User: The target is an OsmC family protein from Limosilactobacillus, possibly just one domain of it: MGDSEWAIKNQAREHTFMCDTIKSDGQETGPNPVEYLTGAVNSCVTMSAGMVIKSHQLAIKNFHLTTSATTKDLGHSQSIVTKMHLQVAMDTDLSKEEQQSFVDHVLAVSTVYQTVAKAVAMTVTIAE
The starting binder is a nanobody, numbered sequentially along its chain: EVQLVESGGGLVQAGGSLRLSCVASGITRKRVFMAWYRQPPGNERDWVATIIGSRTNYADSVKGRFTVSRDNAKNTLYLQMNSLEPEDTATYYCWDVPHLIWGQGTLVTVSS

Backbone model:
């Protein structure tokens, strides 16, 4: 019985997506649960950024976000995500202060980010 | 805590002008990303103009007629409204975009 027996098929309305464990041979059929959590944060923040750019007609292109998570072993086969770091990049001639104000607003209106932030320590940097 | 107070609204005839002010109170040195919105009677709030740093952007319906500006020394955001039309009738709000802070609004009524 292969590791595919631990693969989980999820359905959201008519869409399906696979979740799996990390495998030593690299044959997993999808991201693991923590990767889906970081992916949800990425997706919400990126979509919020697109909407803010459009709503205010900002001169920002190629918004890109990378999110990483840190887990802590609690013992007894328990663990938790304690931290997430978001690294933001964008093409713009806005100053760093102006970019930070834009990012602050994007985060403030991101439902998934704001929800996760109630339980997870969040840090955000803007790449140079 | 920062509070925003709009003023300068009133009744004006079509073709007239008004200047709205939005004064920020509280401890803040840099209000980099600000906007004006308006809510016509019985309708949703609509975006009017944005200022981020020295850059300004306008909704198509007001472009060329409205000008947003800022006096950092007075911690005040302005909206100069020229060539007003009855369709500009609304309550006008200033918005501190990253902090999600709205003012209480100032009513502008443009009569035909």
């Amino acid at each position: 019985m292969g590791d595919s027996e631990w693969a989980i098929k999820n359905q959201a309305r008519e869409h399906t997506f696979m979740c799996d464990t990390i495998k030593s041979d690299g044959q997993e059929t999808g991201p693991n649960p923590v990767e889906y959590l970081t992916g949800a944060v990425n997706s919400c923040v990126t979509m919020s950024a697109g909407m803010v750019i459009k709503s205010h007609q900002l001169a920002i292109k190629n918004f890109h976000l990378t999110t990483s998570a840190t887990t802590k072993d609690l013992g007894h086969s328990q663990s938790i995500v304690t931290k997430m770091h978001l690294q933001v990049a964008m093409d713009t001639d806005l100053s760093k202060e102006e970019q930070q104000s834009f990012v602050d607003h994007v985060l403030a209106v991101s439902t998934v980010y704001q929800t996760v932030a109630k339980a997870v320590a969040m840090t955000v940097t803007i790449a140079e | 805590e920062v509070q925003l107070v709009e003023s300068g609204g009133g009744l004006v005839q079509a073709g007239g002008s008004l200047r709205l002010s939005c004064v920020a109170s509280g401890i803040t040195r840099k209000r980099v990303f600000m906007a004006w919105y308006r809510q016509p009677p019985g309708n949703e709030r609509d975006w009017v103009a944005t200022i981020i740093g020295s850059r300004t952007n306008y909704a198509d319906s007001v472009k060329g007629r409205f000008t947003v500006s800022r006096d950092n020394a007075k911690n005040t955001l302005y909206l100069q409204m020229n060539s007003l039309e009855p369709e500009d009738t609304a309550t006008y709000y200033c918005w501190d975009v990253p902090h999600l802070i709205w003012g209480q609004g100032t009513l502008v009524t443009v009569s035909s």
Where do they meet?

Model: At a largely helical patch of the target, around H56, L58, L94, E98, F102 and H105. Binder F33 lies among the target's rings and hydrophobic side chains, while binder K30 and R55 form salt bridges with target E97 and D93. All structures and binding outcomes here come from computer prediction, with nothing measured at the bench.

User: Call the best design so far the parent. True or false: T50V/I52Q would outperform it.

Model: False, it is predicted to do far worse, with no reliable binding pose. In CDR2, valine lacks the hydroxyl that T50 uses to hydrogen-bond to target H56. Glutamine puts a polar amide where I52 packs against target L94 and E98. Either mutation could be responsible.

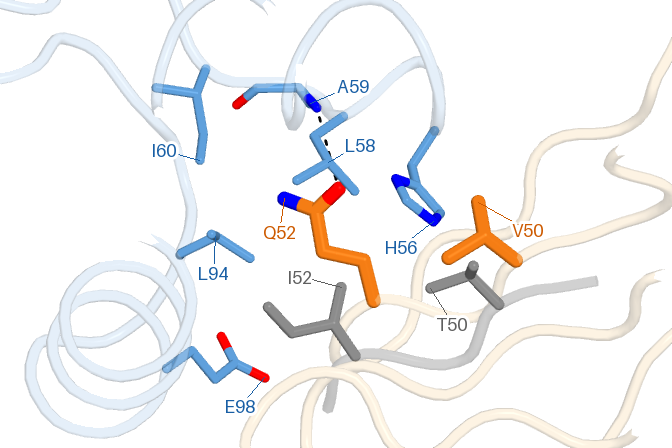
T50V/I52Q near target H56, L58, L94 and E98, with old side chains gray, new ones orange and target residues blue. In every panel, a dashed line is a polar contact in that particular model; some don't hold up in repeat predictions, and the text doesn't count them.

User: Your verdict on N57G/Y58R: a help, a hindrance or neither?

Model: A large predicted hindrance, leaving no dependable pose. Binder N57 hydrogen-bonds to the backbone of target H56 and rests on Q57, and glycine has no side chain for either job. Binder Y58 only grazes target Q57, so any harm from arginine may be indirect.

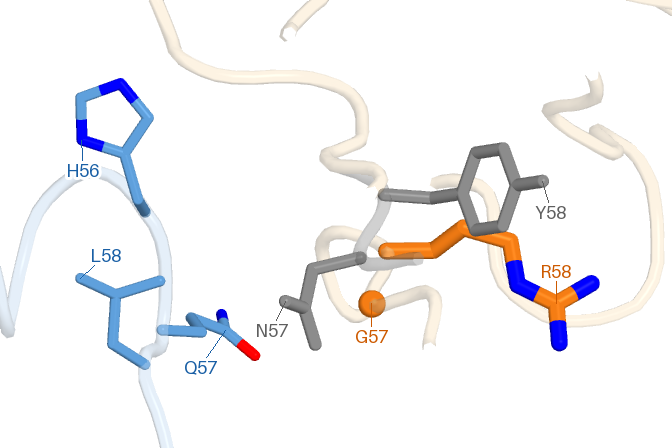
N57G/Y58R beside target H56, Q57 and L58.

User: Is I52D/V97K bad news for binding?

Model: Yes, very bad news in the prediction, which finds no settled complex. Aspartate brings a negative charge next to target L94 and the acidic E98, plausibly a poor match for both. In CDR3, a long, charged lysine replaces V97, which packs on target H105 and hydrogen-bonds to it through the backbone.

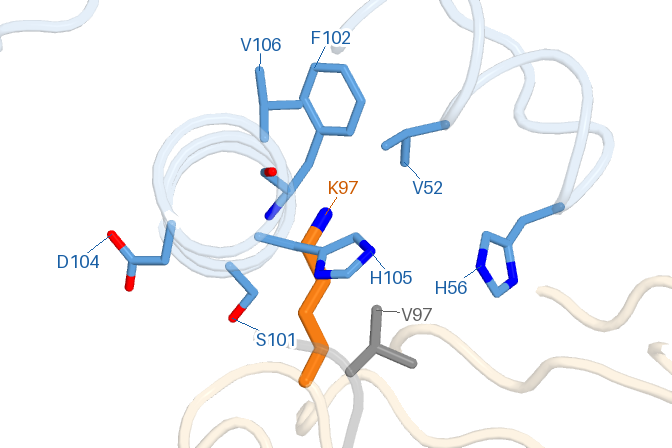
V97K laid onto the parent's pose, near target H56, D104 and H105.

User: Say we put in N57L/P98N. Gain, loss or no real change?

Model: No real change is predicted, so the parent stays. Binder L57 gives up asparagine's hydrogen bond but packs on target L58, while N98 loses proline's contact with target H105. Elsewhere, binder K30 and V32 leave target E97, R31 forms a salt bridge with target D104, and F33 reaches H105. These gains and losses may cancel.

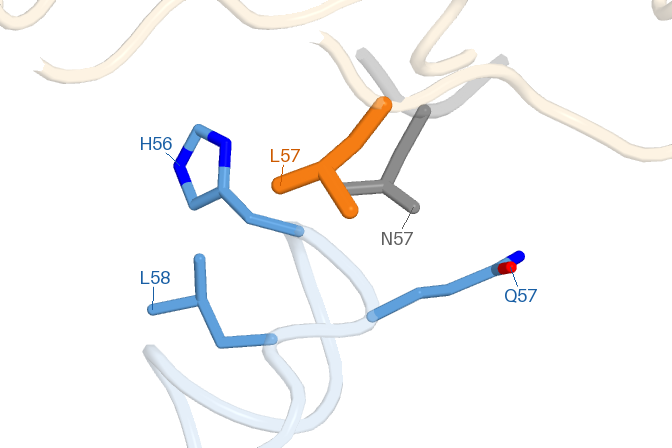
N57L beside target H56, Q57 and L58.

User: What happens to binding with K30N/I52M?

Model: It is predicted to weaken. In CDR1, N30 trades the salt bridge with target E97 for a hydrogen bond. Binder M52 keeps target E98 and reaches L58 and F102, but leaves L94. The lost charge pairing or the shifted packing could explain the drop.

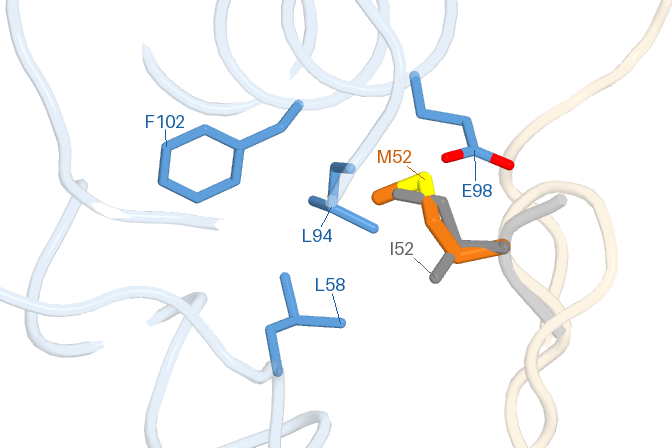
I52M among target L58, L94, E98 and F102.

User: True or false: T50P/G53I would beat the parent.

Model: False, it is expected to fall far behind, without a trustworthy pose. Proline removes T50's hydrogen bond to target H56 and may distort the binder's strand. G53 only brushes target E98, but isoleucine adds bulk where CDR2 may need glycine's flexibility.

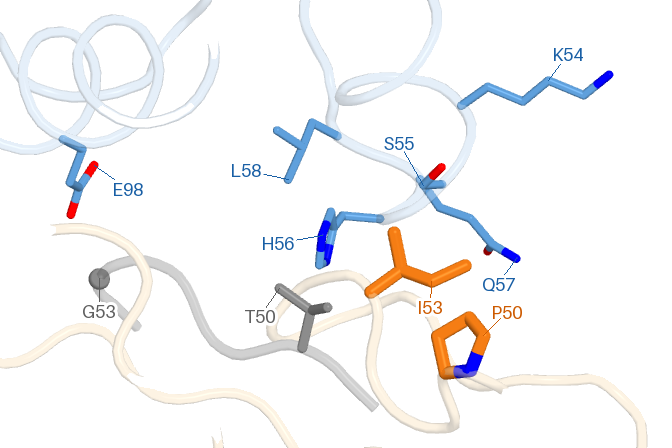
T50P/G53I laid onto the parent's pose, near target H56, L58 and E98.

User: Does V97K/L100I help, hinder or do neither?

Model: It hinders predicted binding. Binder K97 merely skims target D104 and H105, losing valine's packing and backbone hydrogen bond. Binder I100 drops leucine's contact with target A108. New contacts from binder F33 and W95 to the target's histidines apparently do not compensate. Since a pose survives with V97K here, I52D probably contributes to the collapse of I52D/V97K.

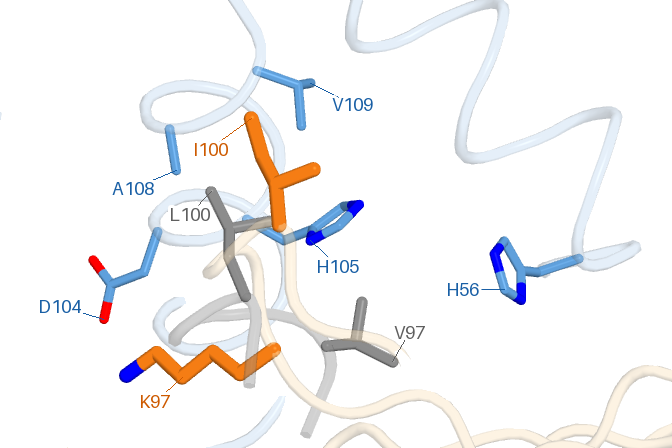
V97K/L100I near target D104, H105 and A108.

User: Would T50R/P98W be bad news?

Model: Yes, the predicted loss is large, and no clear pose emerges. Compact T50 sits against target H56, and P98 against target H105. Arginine and tryptophan are much bigger, so crowding at either histidine is plausible.

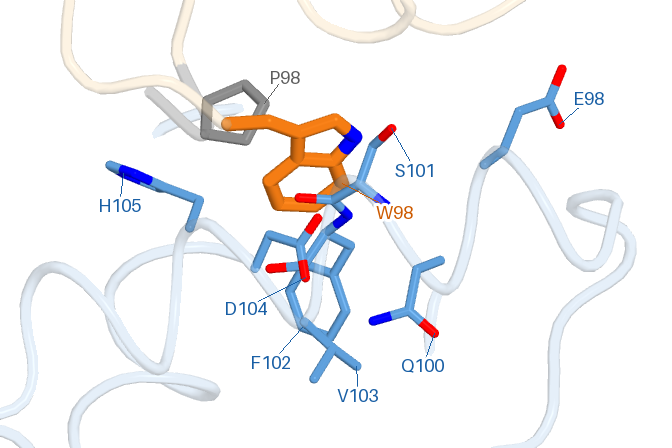
P98W laid onto the parent's pose, near target S101, D104 and H105.

User: With N57D/V97P, gain, loss or no real change?

Model: A heavy predicted loss, with the binder's placement uncertain. Aspartate cannot donate asparagine's hydrogen bond to the backbone of target H56, though N57L/P98N manages without that bond. Proline has no backbone NH and restricts CDR3, which may upset the binder's grip on target H105.

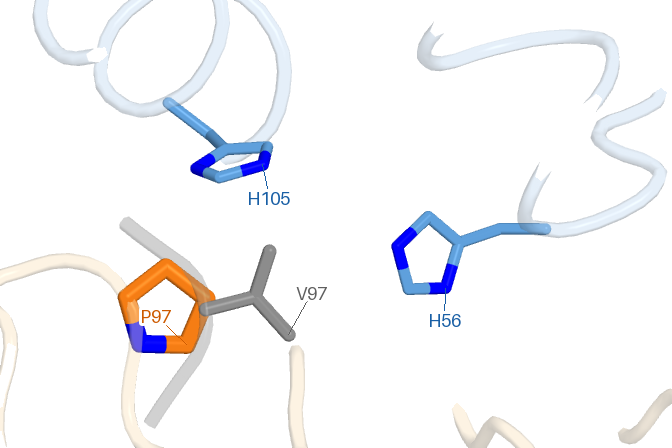
V97P laid onto the parent's pose, with target H56 and H105.

User: What if we go with T50Y/P98Q?

Model: Predicted binding falls sharply, and no convincing pose remains. Tyrosine keeps a hydroxyl, but on a ring that may not fit T50's space beside target H56. Glutamine replaces the proline touching target H105. Since the similar asparagine is tolerated at binder position 98, tyrosine is the likelier cause.

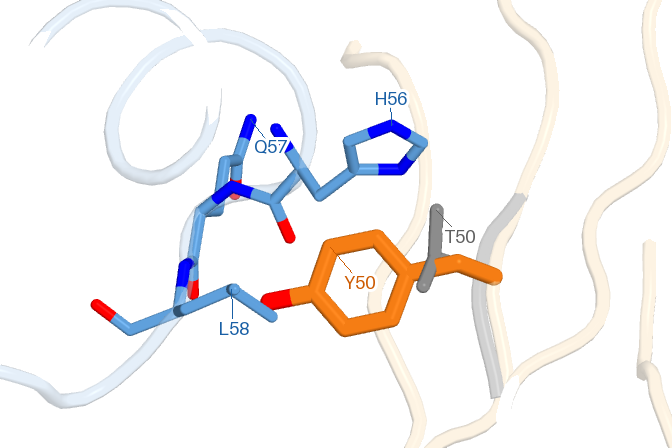
T50Y laid onto the parent's pose, beside target H56, Q57 and L58.

User: True or false: F33D/P98L would outdo the parent.

Model: False, it is predicted to do much worse and has no reliable pose. Binder F33, in CDR1, packs against target V52, H56, L58, S101 and F102. Aspartate would leave that space underfilled and bury a charge there. That is a likely cause, although P98L also changes a contact with target H105.

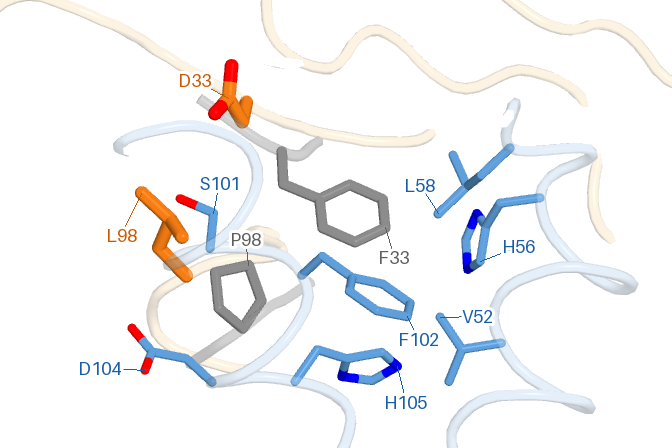
F33D/P98L laid onto the parent's pose, near target V52, H56, F102 and H105.

User: And your verdict on V32I/I52L?

Model: A predicted help, and it becomes the parent. In CDR1, the slightly larger I32 keeps valine's contacts with target E97, E98 and S101. Binder L52 holds target L94 and E98 and adds L58. Leucine's different branching may let it span both target leucines, though either mutation could supply the gain.

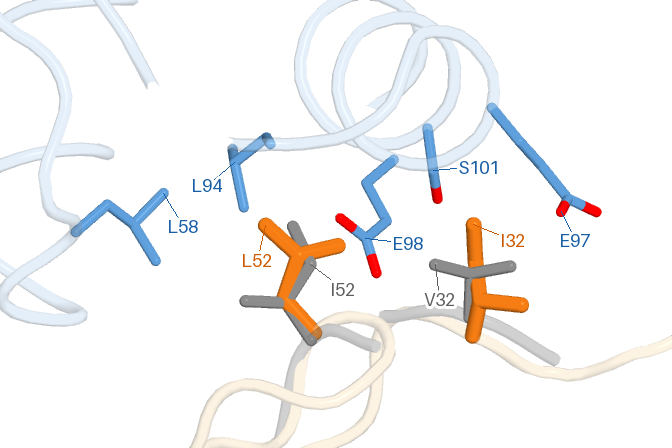
V32I/I52L among target L58, L94, E97, E98 and S101.

User: Is F33Y/L100D bad news for binding?

Model: No, it is predicted to be good news, and both mutations carry forward into the new parent. Binder Y33 keeps the ring's packing on target H56, S101, F102 and H105, and adds a hydrogen bond to H56. Framework Y37 also bonds to that histidine, while binder T50 and N57 lose their hydrogen bonds there. In CDR3, W95 gains target H105, and D100 gives up leucine's contact with target A108. The contacts point toward tyrosine as the source of the gain, but no variant isolates it.

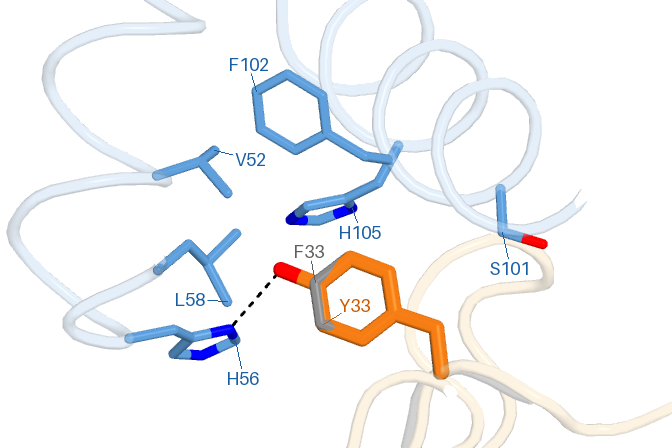
F33Y among target H56, S101, F102 and H105.

User: Say we add L52R/R55K. Gain, loss or no real change?

Model: A large predicted loss, with no dependable pose. Arginine at binder position 52 might pair with target E98, but it also brings charge between target L58 and L94. In the same loop, K55 keeps a positive charge, yet may not reproduce arginine's salt bridge to target D93 or its packing on L94.

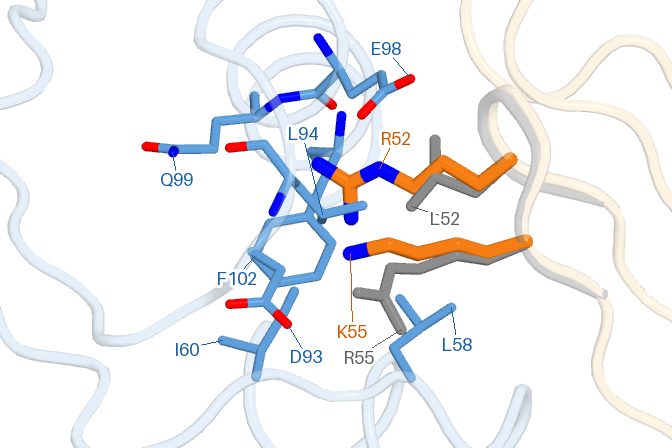
L52R/R55K laid onto the parent's pose, near target L58, D93, L94 and E98.

User: What does I32T/G53R do to binding?

Model: It is expected to become far weaker, and the pose is unresolved. Threonine offers less nonpolar surface than I32 to the target helix at E97, E98 and S101. Arginine might seem suited to those glutamates, but the binder's loop may not accommodate it in place of glycine.

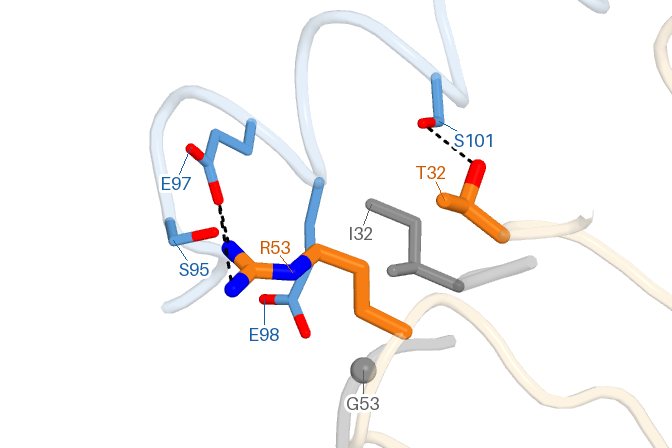
I32T/G53R near target E97, E98 and S101.

User: True or false: L52K/V97M would outperform the parent.

Model: False, it is predicted to trail badly, with no settled pose. Lysine puts a charge where binder L52 meets target L58 and L94. Methionine stays hydrophobic but is longer than V97, which in this parent fits against both target H56 and H105.

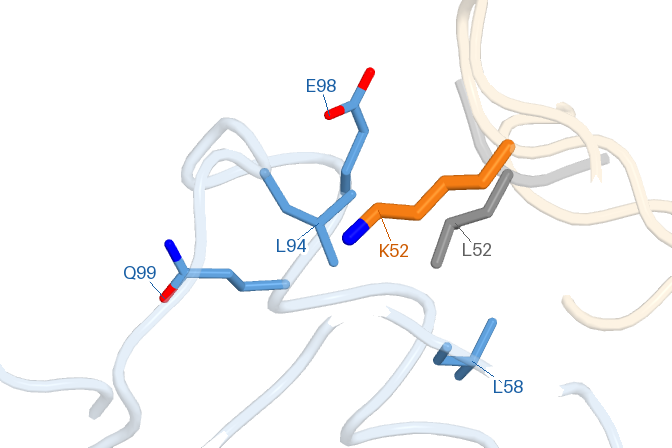
L52K laid onto the parent's pose, near target L58, L94 and E98.

User: Is L52T/G53E a help, a hindrance or neither?

Model: A severe predicted hindrance, leaving the binder's placement in doubt. Threonine is shorter and more polar than leucine, and may fail to span target L58 and L94. Glutamate replaces the binder's glycine close to target E98, where like charges could repel.

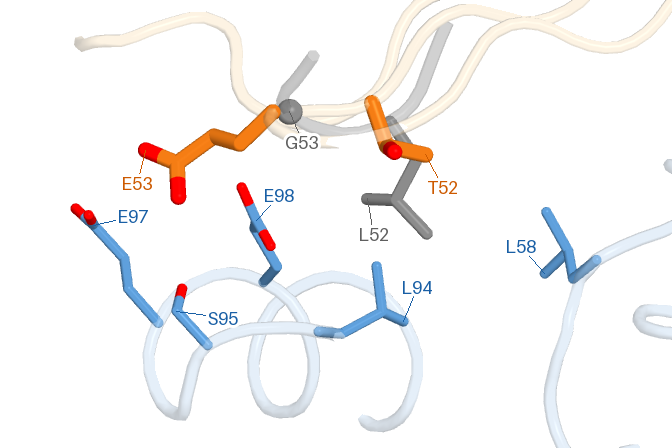
L52T/G53E laid onto the parent's pose, near target L58, L94 and E98.

User: Which design comes out best overall?

Model: The one carrying V32I/F33Y/I52L/L100D. It is predicted to bind far better than the start, with a modelled interface of moderate confidence. Its sequence is: EVQLVESGGGLVQAGGSLRLSCVASGITRKRIYMAWYRQPPGNERDWVATILGSRTNYADSVKGRFTVSRDNAKNTLYLQMNSLEPEDTATYYCWDVPHDIWGQGTLVTVSS

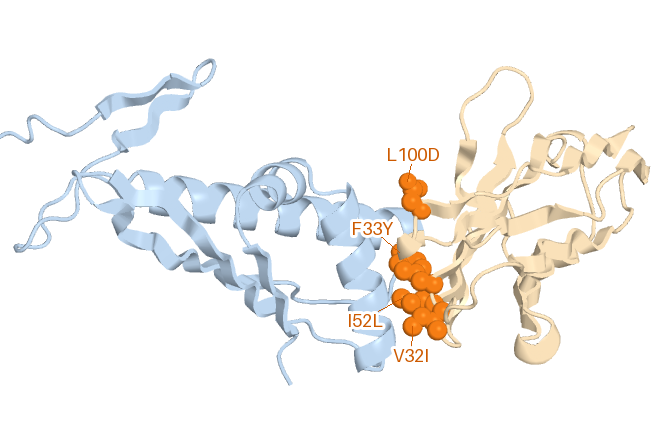
The whole final complex, with the target pale blue, the binder pale orange and side chains that differ from the start as orange spheres.

User: So what does this target want from a binder?

Model: The predictions favor an aromatic ring at binder position 33, with tyrosine both packing against and hydrogen-bonding to target H56. Binder Y37, W47 and a compact T50 also surround that histidine. They favor branched hydrophobic side chains at positions 32, 52 and 97: isoleucine against the target helix at E97 to S101, leucine across target L58 and L94, and valine on target H105, beside binder W95. At the edges, binder K30 and R55 match target E97 and D93.

Binder positions 57, 98 and 100 can accept some change. The predictions disfavor polar or charged residues at 52, aspartate at 33, lysine at 97, and replacing T50 or G53. Because every trial pairs mutations, these preferences remain inferences.